The surface this binder covers is a patch of strands and loops on a DUF3006 domain-containing protein from Sporomusaceae. The patch is rich in charged side chains, many of them acidic, with a few hydrophobic residues and several backbone groups available for hydrogen bonding.

The target sequence, which may be one domain of the protein: MRLKAVIDRFEGSKAVLLAGEQEIGVNWPSELLPEAKEGDILAIEITVDVEATQQARAEIDALFEQIIRQDGNNNN

The starting binder, an antibody Fv: VH: QITLKESGPTLVKPTQTLTLTCTVSGFELKLRTLNWIRQPPGKALEWLGVIFLKGGTEYNAAFMSRLTITKDNSKNQVVLTMNNMDPVDTATYYCARPGGTKHGNALAYWGQGTLVTVSS VL: DIQMTQSPSSLSASVGDRVTITCKASQDIGKFLAWYQQKPGKAPKLLIYDASKRHTGVPDRFSGSGYGTDFTFTISSLQPEDIATYFCQQYDSYPYTFGQGTKLEIK

This is the structural model for those sequences.
């Protein structure tokens, strides 16, 4: 997904962006911006990181299997 | 090079509507927010409101029922309209612009101000 | 609304003196505080922004410090041309609010 957003203003530690053609208002932490000023246009690209997602799922599955084994071995 | 100048009537009768214009140069009004502030004689400054790049506004709640800020980017003008003026609204009115960066968003640029007196 | 309280409301000092003015916010405003100088009949002039940074062209004798609720403005060596009213302003959130000002006079 690619979209553009304009920096409409800064409010304290955040910027208010107007994103996409509908100019949706988005509060964005200023610390997560490059050097920028009012009126600058940001190019934003959002993609799903498939490899990181698969690794996270595999890690959860491993933890789940570990919990199941521990519960099955639980001796009161 | 960056200038802001307030213009409009200097005397207004009670209940009348005040209209002030801030004319800017040295920057593109479509790329900057612009604020209105007033200062009653001998008193603290009062922030009135701001207009954003795309025409959205934020108003001080104390004034919002009678305050409108609009702009015309092609004329480099921002207009303050304040209804139902009262003698307590006598003040010097300023337009001001922030530095506009994430590290410098204080009000760096001010107009010279215009005194508006509200009396019979 | 965030109230800004300055101390003192007036101050008299001699040329060469160190002058200190304080500003207290009614809630945490982080670094988002500015100091202005205003001479009679003139618009405010920005001196300090983000609590501690000097605006372009402001002499080194002017400085600021603080974070959160308590802020200090200092003139390290007072000059005759520094006669003015000084005030703080928060810009953390709307409405922007100003201190009542400190009138500085030279003895």
């Amino acid at each position: 997904m690619r979209l553009k957003a304009v920096i409409d203003r800064f409010e304290g530690s955040k910027a208010v962006l107007l994103a996409g053609e509908q100019e949706i208002g988005v509060n964005w932490p200023s610390e997560l911006l490059p050097e920028a000023k009012e009126g600058d246009i940001l190019a934003i690209e959002i993609t799903v990181d498939v490899e990181a997602t698969q690794q996270a799922r595999a890690e959860i599955d491993a933890l789940f299997e570990q919990i199941i084994r521990q519960d099955g071995n639980n001796n009161n | 090079q960056i200038t802001l100048k307030e213009s409009g009537p200097t005397l207004v009768k009670p209940t009348q509507t005040l209209t002030l214009t801030c004319t800017v140069s040295g920057f593109e009004l479509k790329l900057r927010t612009l604020n209105w502030i007033r200062q009653p004689p001998g008193k603290a400054l009062e922030w009135l409101g701001v207009i954003f790049l795309k025409g959205g506004t934020e108003y001080n709640a104390a004034f919002m029922s009678r305050l409108t800020i609009t702009k015309d980017n092609s004329k480099n003008q921002v207009v303050l309209t304040m209804n139902n003026m009262d003698p307590v609204d006598t003040a010097t009115y300023y337009c001001a612009r922030p530095g506009g960066t994430k590290h410098g968003n204080a009000l760096a640029y001010w107009g010279q101000g215009t005194l508006v007196t509200v009396s019979s | 609304d965030i109230q800004m309280t300055q101390s003192p409301s007036s101050l008299s000092a001699s040329v060469g003196d160190r002058v200190t003015i304080t500003c207290k916010a009614s809630q945490d405003i982080g670094k988002f505080l500015a100091w202005y100088q205003q001479k009679p009949g003139k618009a405010p002039k920005l001196l300090i922004y983000d609590a501690s940074k000097r605006h372009t062209g402001v002499p080194d004798r002017f400085s600021g410090s603080g974070y959160g609720t308590d802020f200090t403005f200092t003139i390290s060596s007072l000059q005759p041309e520094d006669i003015a009213t000084y005030f703080c302003q928060q810009y953390d959130s709307y409405p922007y609010t100003f201190g009542q000002g400190t009138k500085l006079e030279i003895k």

All structures and binding outcomes described here come from computation, not from measurement. Residues are numbered sequentially along each chain, not by an antibody numbering scheme. Each candidate is built on, and compared with, the baseline, meaning the best design so far.

## Candidate 1: heavy-chain 52

What does tyrosine in place of heavy-chain Phe52, in CDR-H2, do?

Result: The candidate is predicted to bind more weakly. Both rings lie against target Asp8 and Arg9, and tyrosine adds a hydrogen bond to Arg9, but neighboring heavy-chain Leu53 loses contact with target Glu38. The new bond may not repay the cost of taking a hydroxyl out of water. Phenylalanine stays.

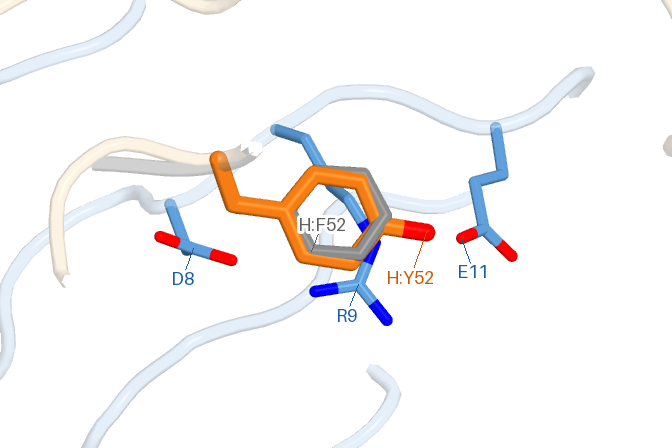
Tyrosine (orange) in place of heavy-chain Phe52 (gray), with target Asp8, Arg9 and Glu11 (blue). Throughout, dashed lines are the polar contacts of just the one model drawn; the description keeps to bonds found in a majority of the models.

## Candidate 2: light-chain 92

How does asparagine in place of light-chain Asp92, in CDR-L3, fare?

Result: The modelled interface improves, and the swap joins the baseline. Either residue makes a backbone-to-backbone hydrogen bond with target Gly12, so the contacts do not explain the gain. Removing a negative charge near an acidic surface may help. Heavy-chain Leu53 again loses contact with target Glu38, so that loss need not bring a poorer outcome.

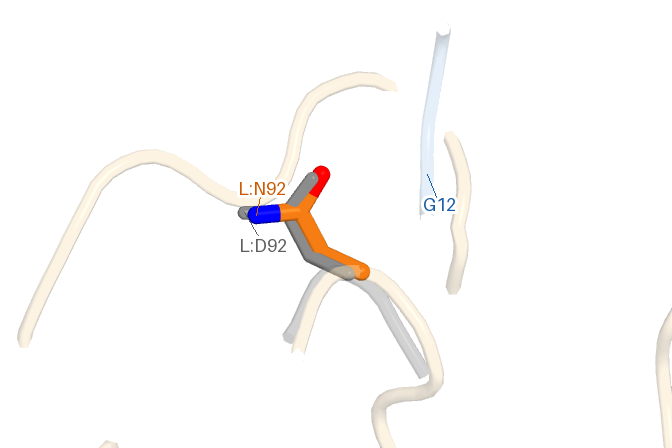
Asparagine in place of light-chain Asp92, with target Gly12.

## Candidate 3: light-chain 30

What follows from glutamate in place of light-chain Gly30, in CDR-L1?

Result: Predicted binding is about the same, and the baseline stands. Glycine has no lasting contact with the target, and glutamate only grazes target Ser13, which suggests a position at the edge of the interface. Heavy-chain Leu53 regains its contact with target Glu38, without evident benefit.

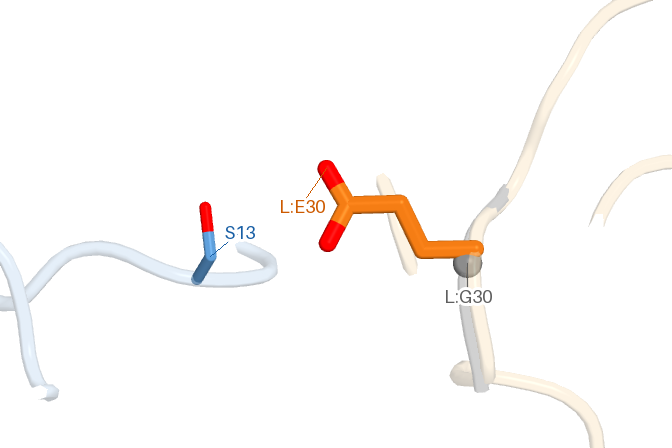
Glutamate in place of light-chain Gly30, with target Ser13.

## Candidate 4: heavy-chain 103

What is the effect of aspartate in place of heavy-chain His103, in CDR-H3?

Result: This candidate is a better predicted binder and becomes the baseline. Histidine, which hydrogen-bonds to target Glu35 in the starting design, only brushes it by this stage, and aspartate makes no persistent target contact. The contacts do not account for the gain, and an acid near a glutamate is not what charge alone would suggest.

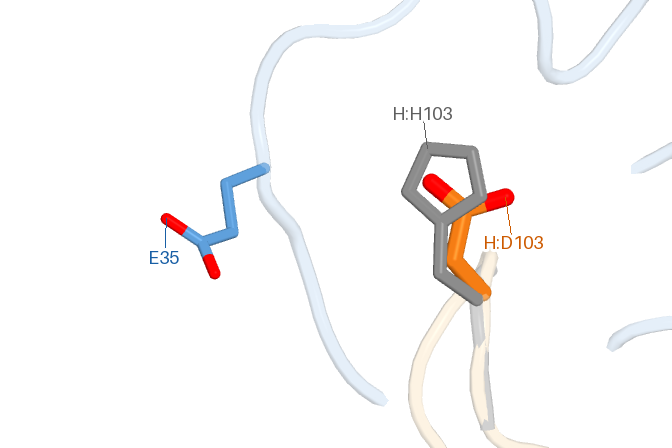
Aspartate in place of heavy-chain His103, with target Glu35.

## Candidate 5: heavy-chain 31

How does the calculation treat histidine in place of heavy-chain Leu31, in CDR-H1?

Result: The predicted effect is neutral, so leucine remains. Leucine rests against target Gly39, whereas histidine only skims Glu38 and Gly39. Heavy-chain Arg32 also loses its hydrogen bond to the backbone of target Glu38. Neither original contact appears decisive.

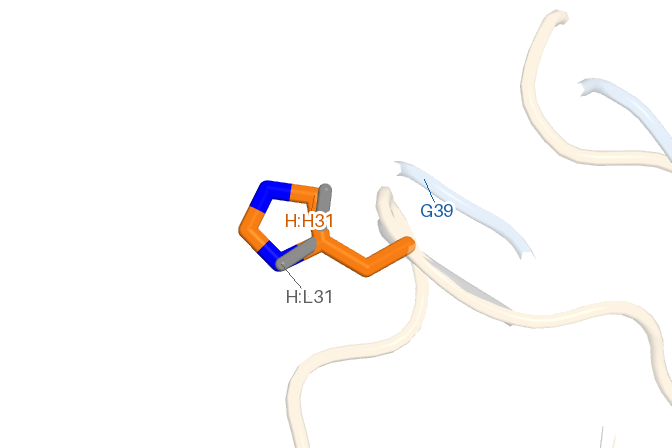
Histidine in place of heavy-chain Leu31, with target Gly39.

## Candidate 6: heavy-chain 102

What happens with leucine in place of heavy-chain Lys102, in CDR-H3?

Result: The modelled interface deteriorates, and lysine is kept. Lysine lies along target Phe10, Ser30 and Pro34 and hydrogen-bonds to the backbone of Ser30 and Leu33. Leucine contacts target Phe10, Ser30 and Leu33 and preserves the backbone-to-backbone bond with Ala36, but its side chain cannot donate hydrogen bonds. Losing those two bonds probably outweighs a new contact between heavy-chain Thr101 and target Lys37.

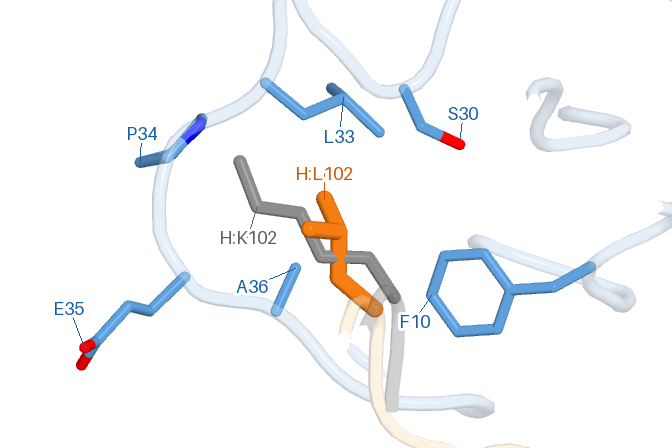
Leucine in place of heavy-chain Lys102, with target Phe10, Ser30, Leu33, Pro34 and Ala36.

## Candidate 7: heavy-chain 99 and 108, light-chain 30

What comes of methionine in place of heavy-chain Gly99 and glutamate in place of heavy-chain Ala108, both in CDR-H3, together with glutamate in place of light-chain Gly30?

Result: The candidate is predicted to bind more tightly, and all three swaps enter the baseline. Neither heavy-chain position holds a target contact before or after, and light-chain Glu30 again just grazes target Ser13. Elsewhere, heavy-chain Thr101 and Lys102 gain packing against target Lys37 and Leu33, respectively, while heavy-chain Arg32 loses its bond to the target Glu38 backbone. CDR-H3 may settle differently, but no single swap can take the credit.

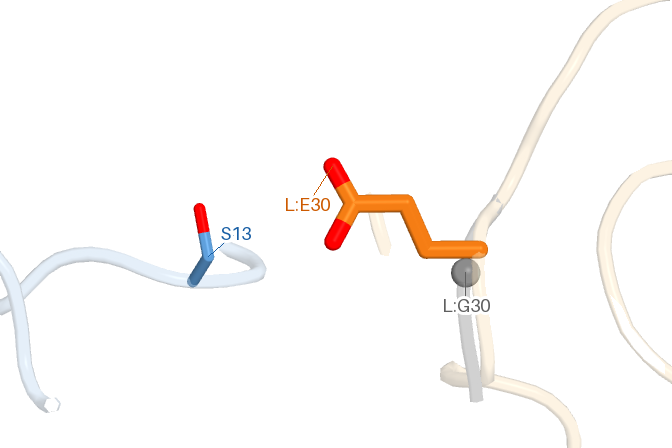
Glutamate in place of light-chain Gly30, with target Ser13.

## Candidate 8: heavy-chain 53

What does histidine in place of heavy-chain Leu53, in CDR-H2, do?

Result: The swap is disfavored by the calculation and is dropped. Histidine keeps leucine's packing and backbone hydrogen bond with target Asp8 and also reaches Val6 and Gly39. Heavy-chain Arg32 gains a salt bridge to target Glu38, and heavy-chain Lys54 a backbone bond to target Asp8. However, heavy-chain Phe52 loses contact with that aspartate, so the ring may disturb its neighbor's fit.

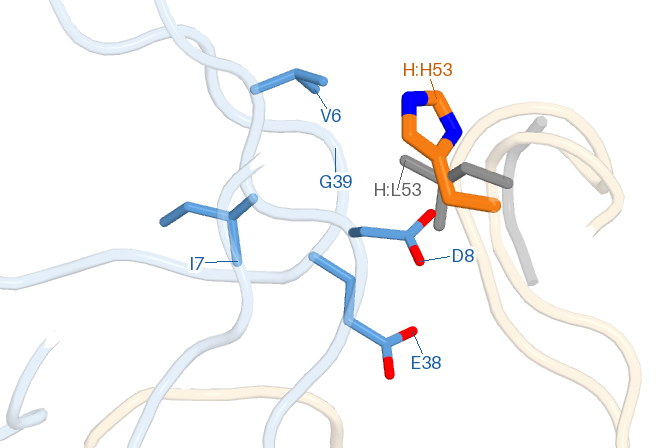
Histidine in place of heavy-chain Leu53, with target Val6, Asp8, Glu38 and Gly39.

## Candidate 9: heavy-chain 31

How does isoleucine in place of heavy-chain Leu31 fare?

Result: The prediction hardly moves, and leucine stays. The two isomers both sit against target Gly39, a contact that seems indifferent to where the side chain branches.

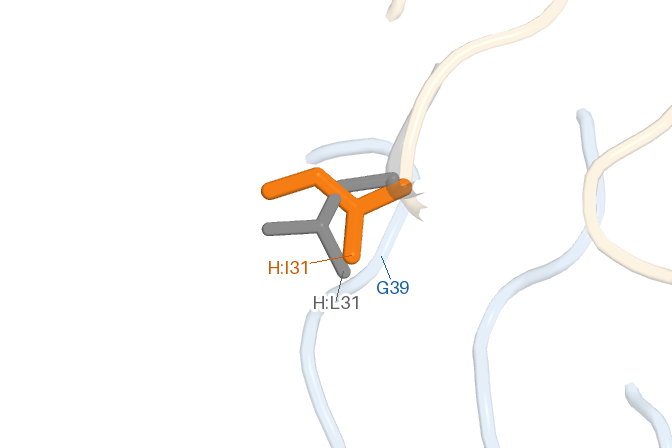
Isoleucine in place of heavy-chain Leu31, with target Gly39.

## Candidate 10: heavy-chain 54

What follows from arginine in place of heavy-chain Lys54, in CDR-H2?

Result: The candidate is a comparable predicted binder, and the baseline keeps lysine. Both residues lie against target Leu18 and Glu23 and form a salt bridge with Glu23. Either long, positive side chain appears to serve.

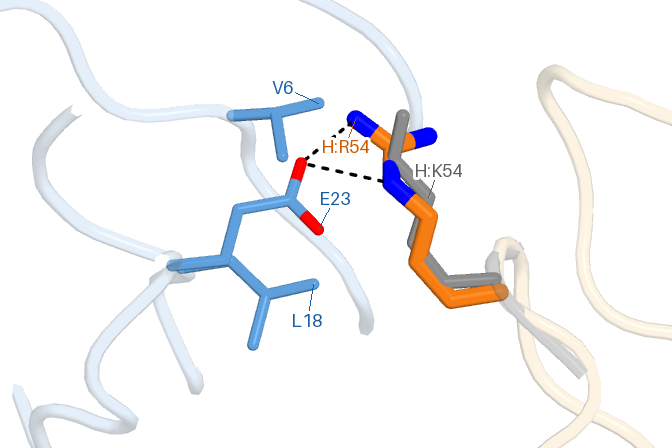
Arginine in place of heavy-chain Lys54, with target Val6, Leu18 and Glu23.

## Candidate 11: heavy-chain 33 and 53, light-chain 92

What is the joint effect of aspartate in place of heavy-chain Thr33, in CDR-H1, arginine in place of heavy-chain Leu53, and threonine in place of light-chain Asn92?

Result: The predicted effect is strongly negative, and none is kept. Heavy-chain Thr33 holds target Glu38 through packing and through backbone and side-chain hydrogen bonds, and aspartate replaces these with a nearby like charge. Arginine forms a salt bridge with target Asp8 but loses the backbone bond to it, and light-chain Thr92 loses the bond to target Gly12.

Heavy-chain Leu31 and Phe52 also part from target Gly39 and Asp8, respectively, although heavy-chain Arg32 gains a salt bridge to target Glu38. Repulsion and lost hydrogen bonds are plausible causes, but their shares cannot be separated.

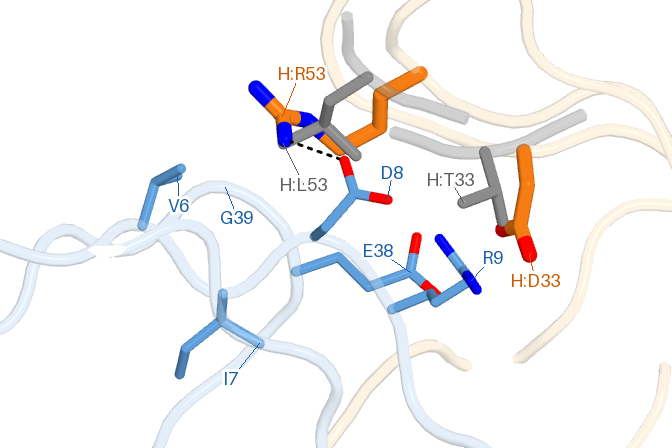
Arginine in place of heavy-chain Leu53 and aspartate in place of heavy-chain Thr33, with target Asp8, Arg9, Glu38 and Gly39.

## Candidate 12: heavy-chain 52, 101 and 105

What happens with aspartate in place of heavy-chain Phe52 and, in CDR-H3, methionine in place of heavy-chain Thr101 and serine in place of heavy-chain Asn105?

Result: This is a far poorer predicted binder, and the baseline stands. In the baseline, the phenylalanine covers target Asp8 and Arg9, the threonine meets target Lys37, and the asparagine lies against target Phe10 and hydrogen-bonds to its backbone. The candidate cannot be placed reliably on the target, so its contacts are unknown and no one swap can be blamed.

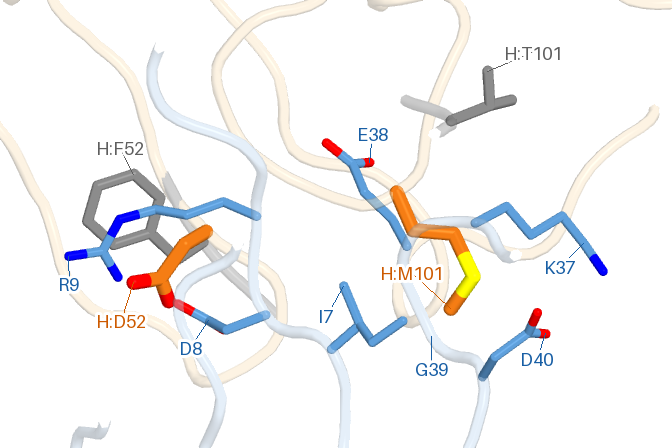
Methionine in place of heavy-chain Thr101 and aspartate in place of heavy-chain Phe52, laid onto the baseline's pose, with target Asp8, Arg9, Lys37 and Glu38.

## Candidate 13: heavy-chain 33

How does the calculation treat arginine in place of heavy-chain Thr33?

Result: The candidate is predicted to bind more weakly, so threonine remains. Arginine touches target Arg9 and Glu38, forms a salt bridge with Glu38 and bonds to the Phe10 backbone, but threonine's hydrogen bonds to Glu38 disappear. Target Asp8 loses its packing with heavy-chain Phe52 and its bond to the heavy-chain Leu53 backbone, and heavy-chain Thr101 leaves target Lys37. The long side chain probably unsettles its surroundings despite its complementary charge.

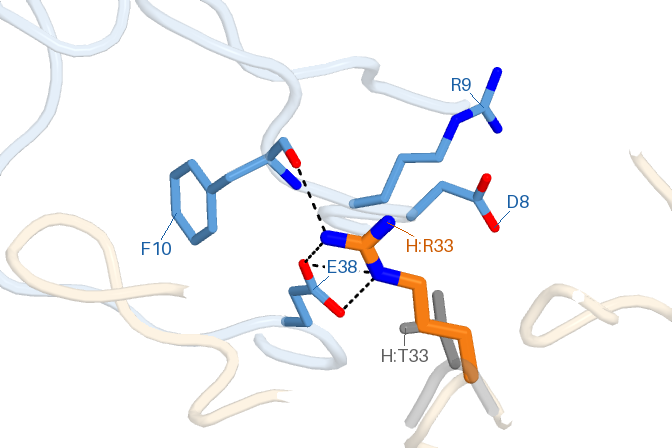
Arginine in place of heavy-chain Thr33, with target Asp8, Arg9, Phe10 and Glu38.

## Candidate 14: heavy-chain 58 and 108, light-chain 92

What comes of aspartate in place of each of heavy-chain Glu58 (in CDR-H2), heavy-chain Glu108 and light-chain Asn92?

Result: Predicted binding stays roughly level, and the swaps are not carried forward. Neither heavy-chain position engages the target before or after, and light-chain 92 keeps its backbone bond with target Gly12. Heavy-chain Arg32 gains a salt bridge to target Glu38, with no net benefit apparent.

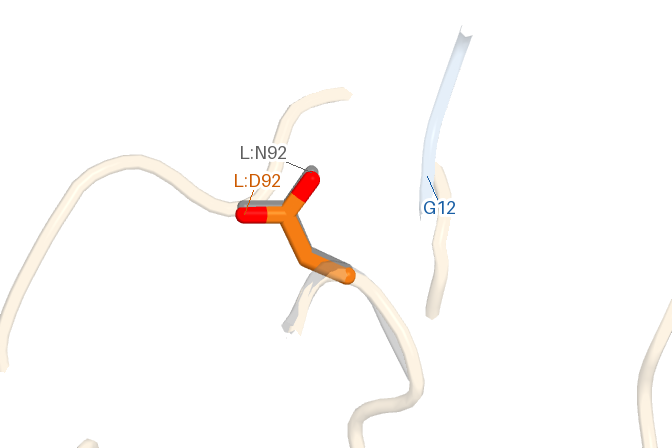
Aspartate in place of light-chain Asn92, with target Gly12.

## Candidate 15: light-chain 92

What does aspartate in place of light-chain Asn92 do alone?

Result: The calculation shows no clear preference, and asparagine stays. The backbone bond to target Gly12 persists. This swap reverses candidate 2 without an evident penalty, so the earlier advantage may depend on the rest of the sequence or partly reflect variation in the calculation.

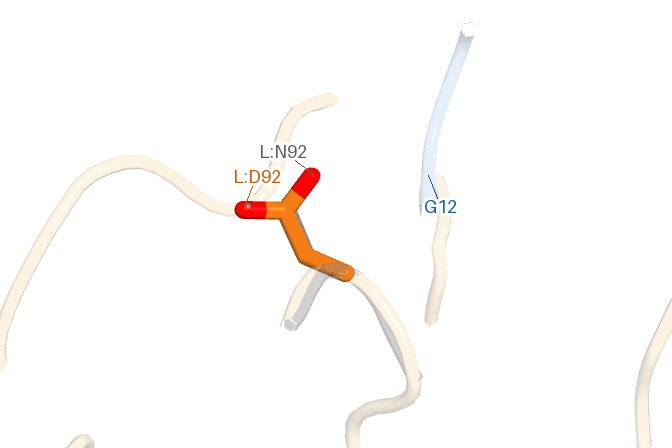
Aspartate in place of light-chain Asn92, beside target Gly12.

## Candidate 16: heavy-chain 53

How does phenylalanine in place of heavy-chain Leu53 fare?

Result: The modelled interface deteriorates, and leucine is retained. Like histidine, phenylalanine keeps the contacts with target Asp8 and adds Val6 and Gly39. Heavy-chain Arg32 and Lys54 gain the same bonds as in candidate 8, and heavy-chain Phe52 again loses target Asp8. Two chemically different rings give one pattern, which points to shape more than polarity.

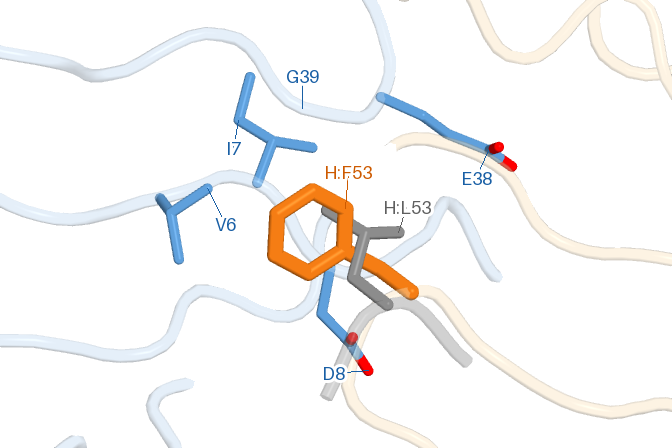
Phenylalanine in place of heavy-chain Leu53, with target Val6, Asp8, Glu38 and Gly39.

## Candidate 17: heavy-chain 108

What follows from alanine in place of heavy-chain Glu108?

Result: The predicted effect is neutral, and glutamate remains. Neither residue has a lasting target contact, though heavy-chain Lys102 loses its bond to the target Ser30 backbone and its packing against Pro34. The glutamate therefore seems unnecessary for maintaining the gain of candidate 7.

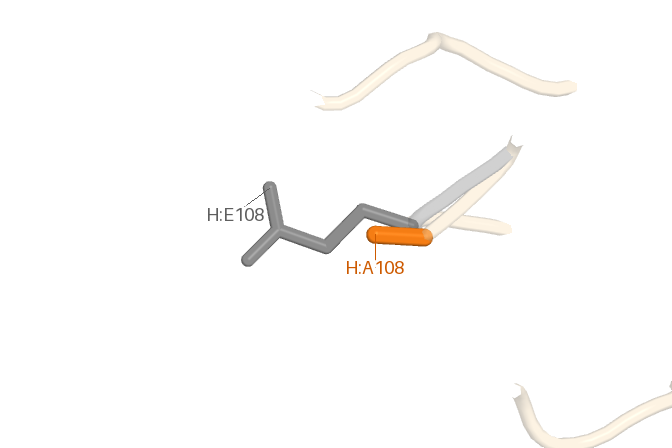
Alanine in place of heavy-chain Glu108, with no target residue near enough to draw.

## Candidate 18: heavy-chain 33 and 52, light-chain 92

What is the joint effect of serine in place of heavy-chain Thr33, tyrosine in place of heavy-chain Phe52, and aspartate in place of light-chain Asn92?

Result: The combination is disfavored by the calculation and is dropped. Serine keeps both hydrogen bonds to target Glu38 but, lacking threonine's methyl group, loses the packing. Tyrosine still covers target Asp8 and Arg9, while light-chain Asp92 loses the bond to target Gly12. Target Glu38 gains a salt bridge with heavy-chain Arg32 and contact with heavy-chain Leu53. Tyrosine is disfavored alone in candidate 1 and may contribute here, but serine's own effect is unknown.

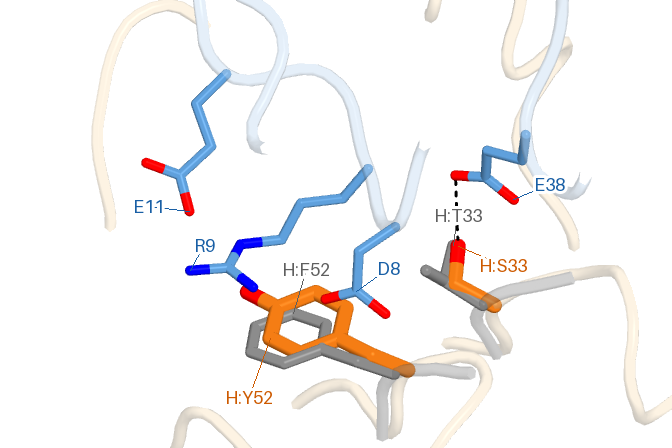
Serine in place of heavy-chain Thr33 and tyrosine in place of heavy-chain Phe52, with target Asp8, Arg9, Glu11 and Glu38.

## The best design and what the target favors

The best design is candidate 7: VH: QITLKESGPTLVKPTQTLTLTCTVSGFELKLRTLNWIRQPPGKALEWLGVIFLKGGTEYNAAFMSRLTITKDNSKNQVVLTMNNMDPVDTATYYCARPMGTKDGNALEYWGQGTLVTVSS VL: DIQMTQSPSSLSASVGDRVTITCKASQDIEKFLAWYQQKPGKAPKLLIYDASKRHTGVPDRFSGSGYGTDFTFTISSLQPEDIATYFCQQYNSYPYTFGQGTKLEIK

It carries heavy-chain Met99, Asp103 and Glu108 and light-chain Glu30 and Asn92. It is a far better predicted binder than the start, with a confidently modelled interface, even though heavy-chain Asp103 sits near the like charge of target Glu35.

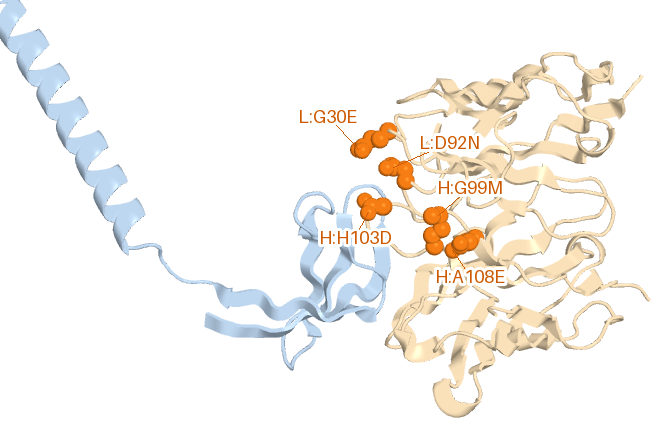
The whole final complex, with the target pale blue, the binder pale orange and the side chains that differ from the start as orange spheres.

The predictions favor keeping the central contacts. These call for a small hydrogen-bonding threonine at heavy-chain 33 against target Glu38, phenylalanine at heavy-chain 52 over target Asp8 and Arg9, and leucine at heavy-chain 53 beside target Asp8. Lysine at heavy-chain 102 supplies both packing and hydrogen bonds to a target loop's backbone, and either lysine or arginine at heavy-chain 54 pairs with target Glu23. Heavy-chain Gly100 and Asn105 and light-chain Phe32 and Tyr94 also contribute modelled contacts, though none is varied alone.

The predicted gains come from positions with little direct side-chain contact, while heavy-chain 31 tolerates both alternatives tried. At light-chain 92, asparagine or aspartate can support the backbone bond to target Gly12. The calculation disfavors arginine at heavy-chain 33, tyrosine at 52, rings at 53 and leucine at 102, and aspartate at heavy-chain 33 or 52 is suspect from combinations only. Above all, the predictions favor preserving the existing fit around target Asp8 and Glu38 over adding contacts or salt bridges that disturb it.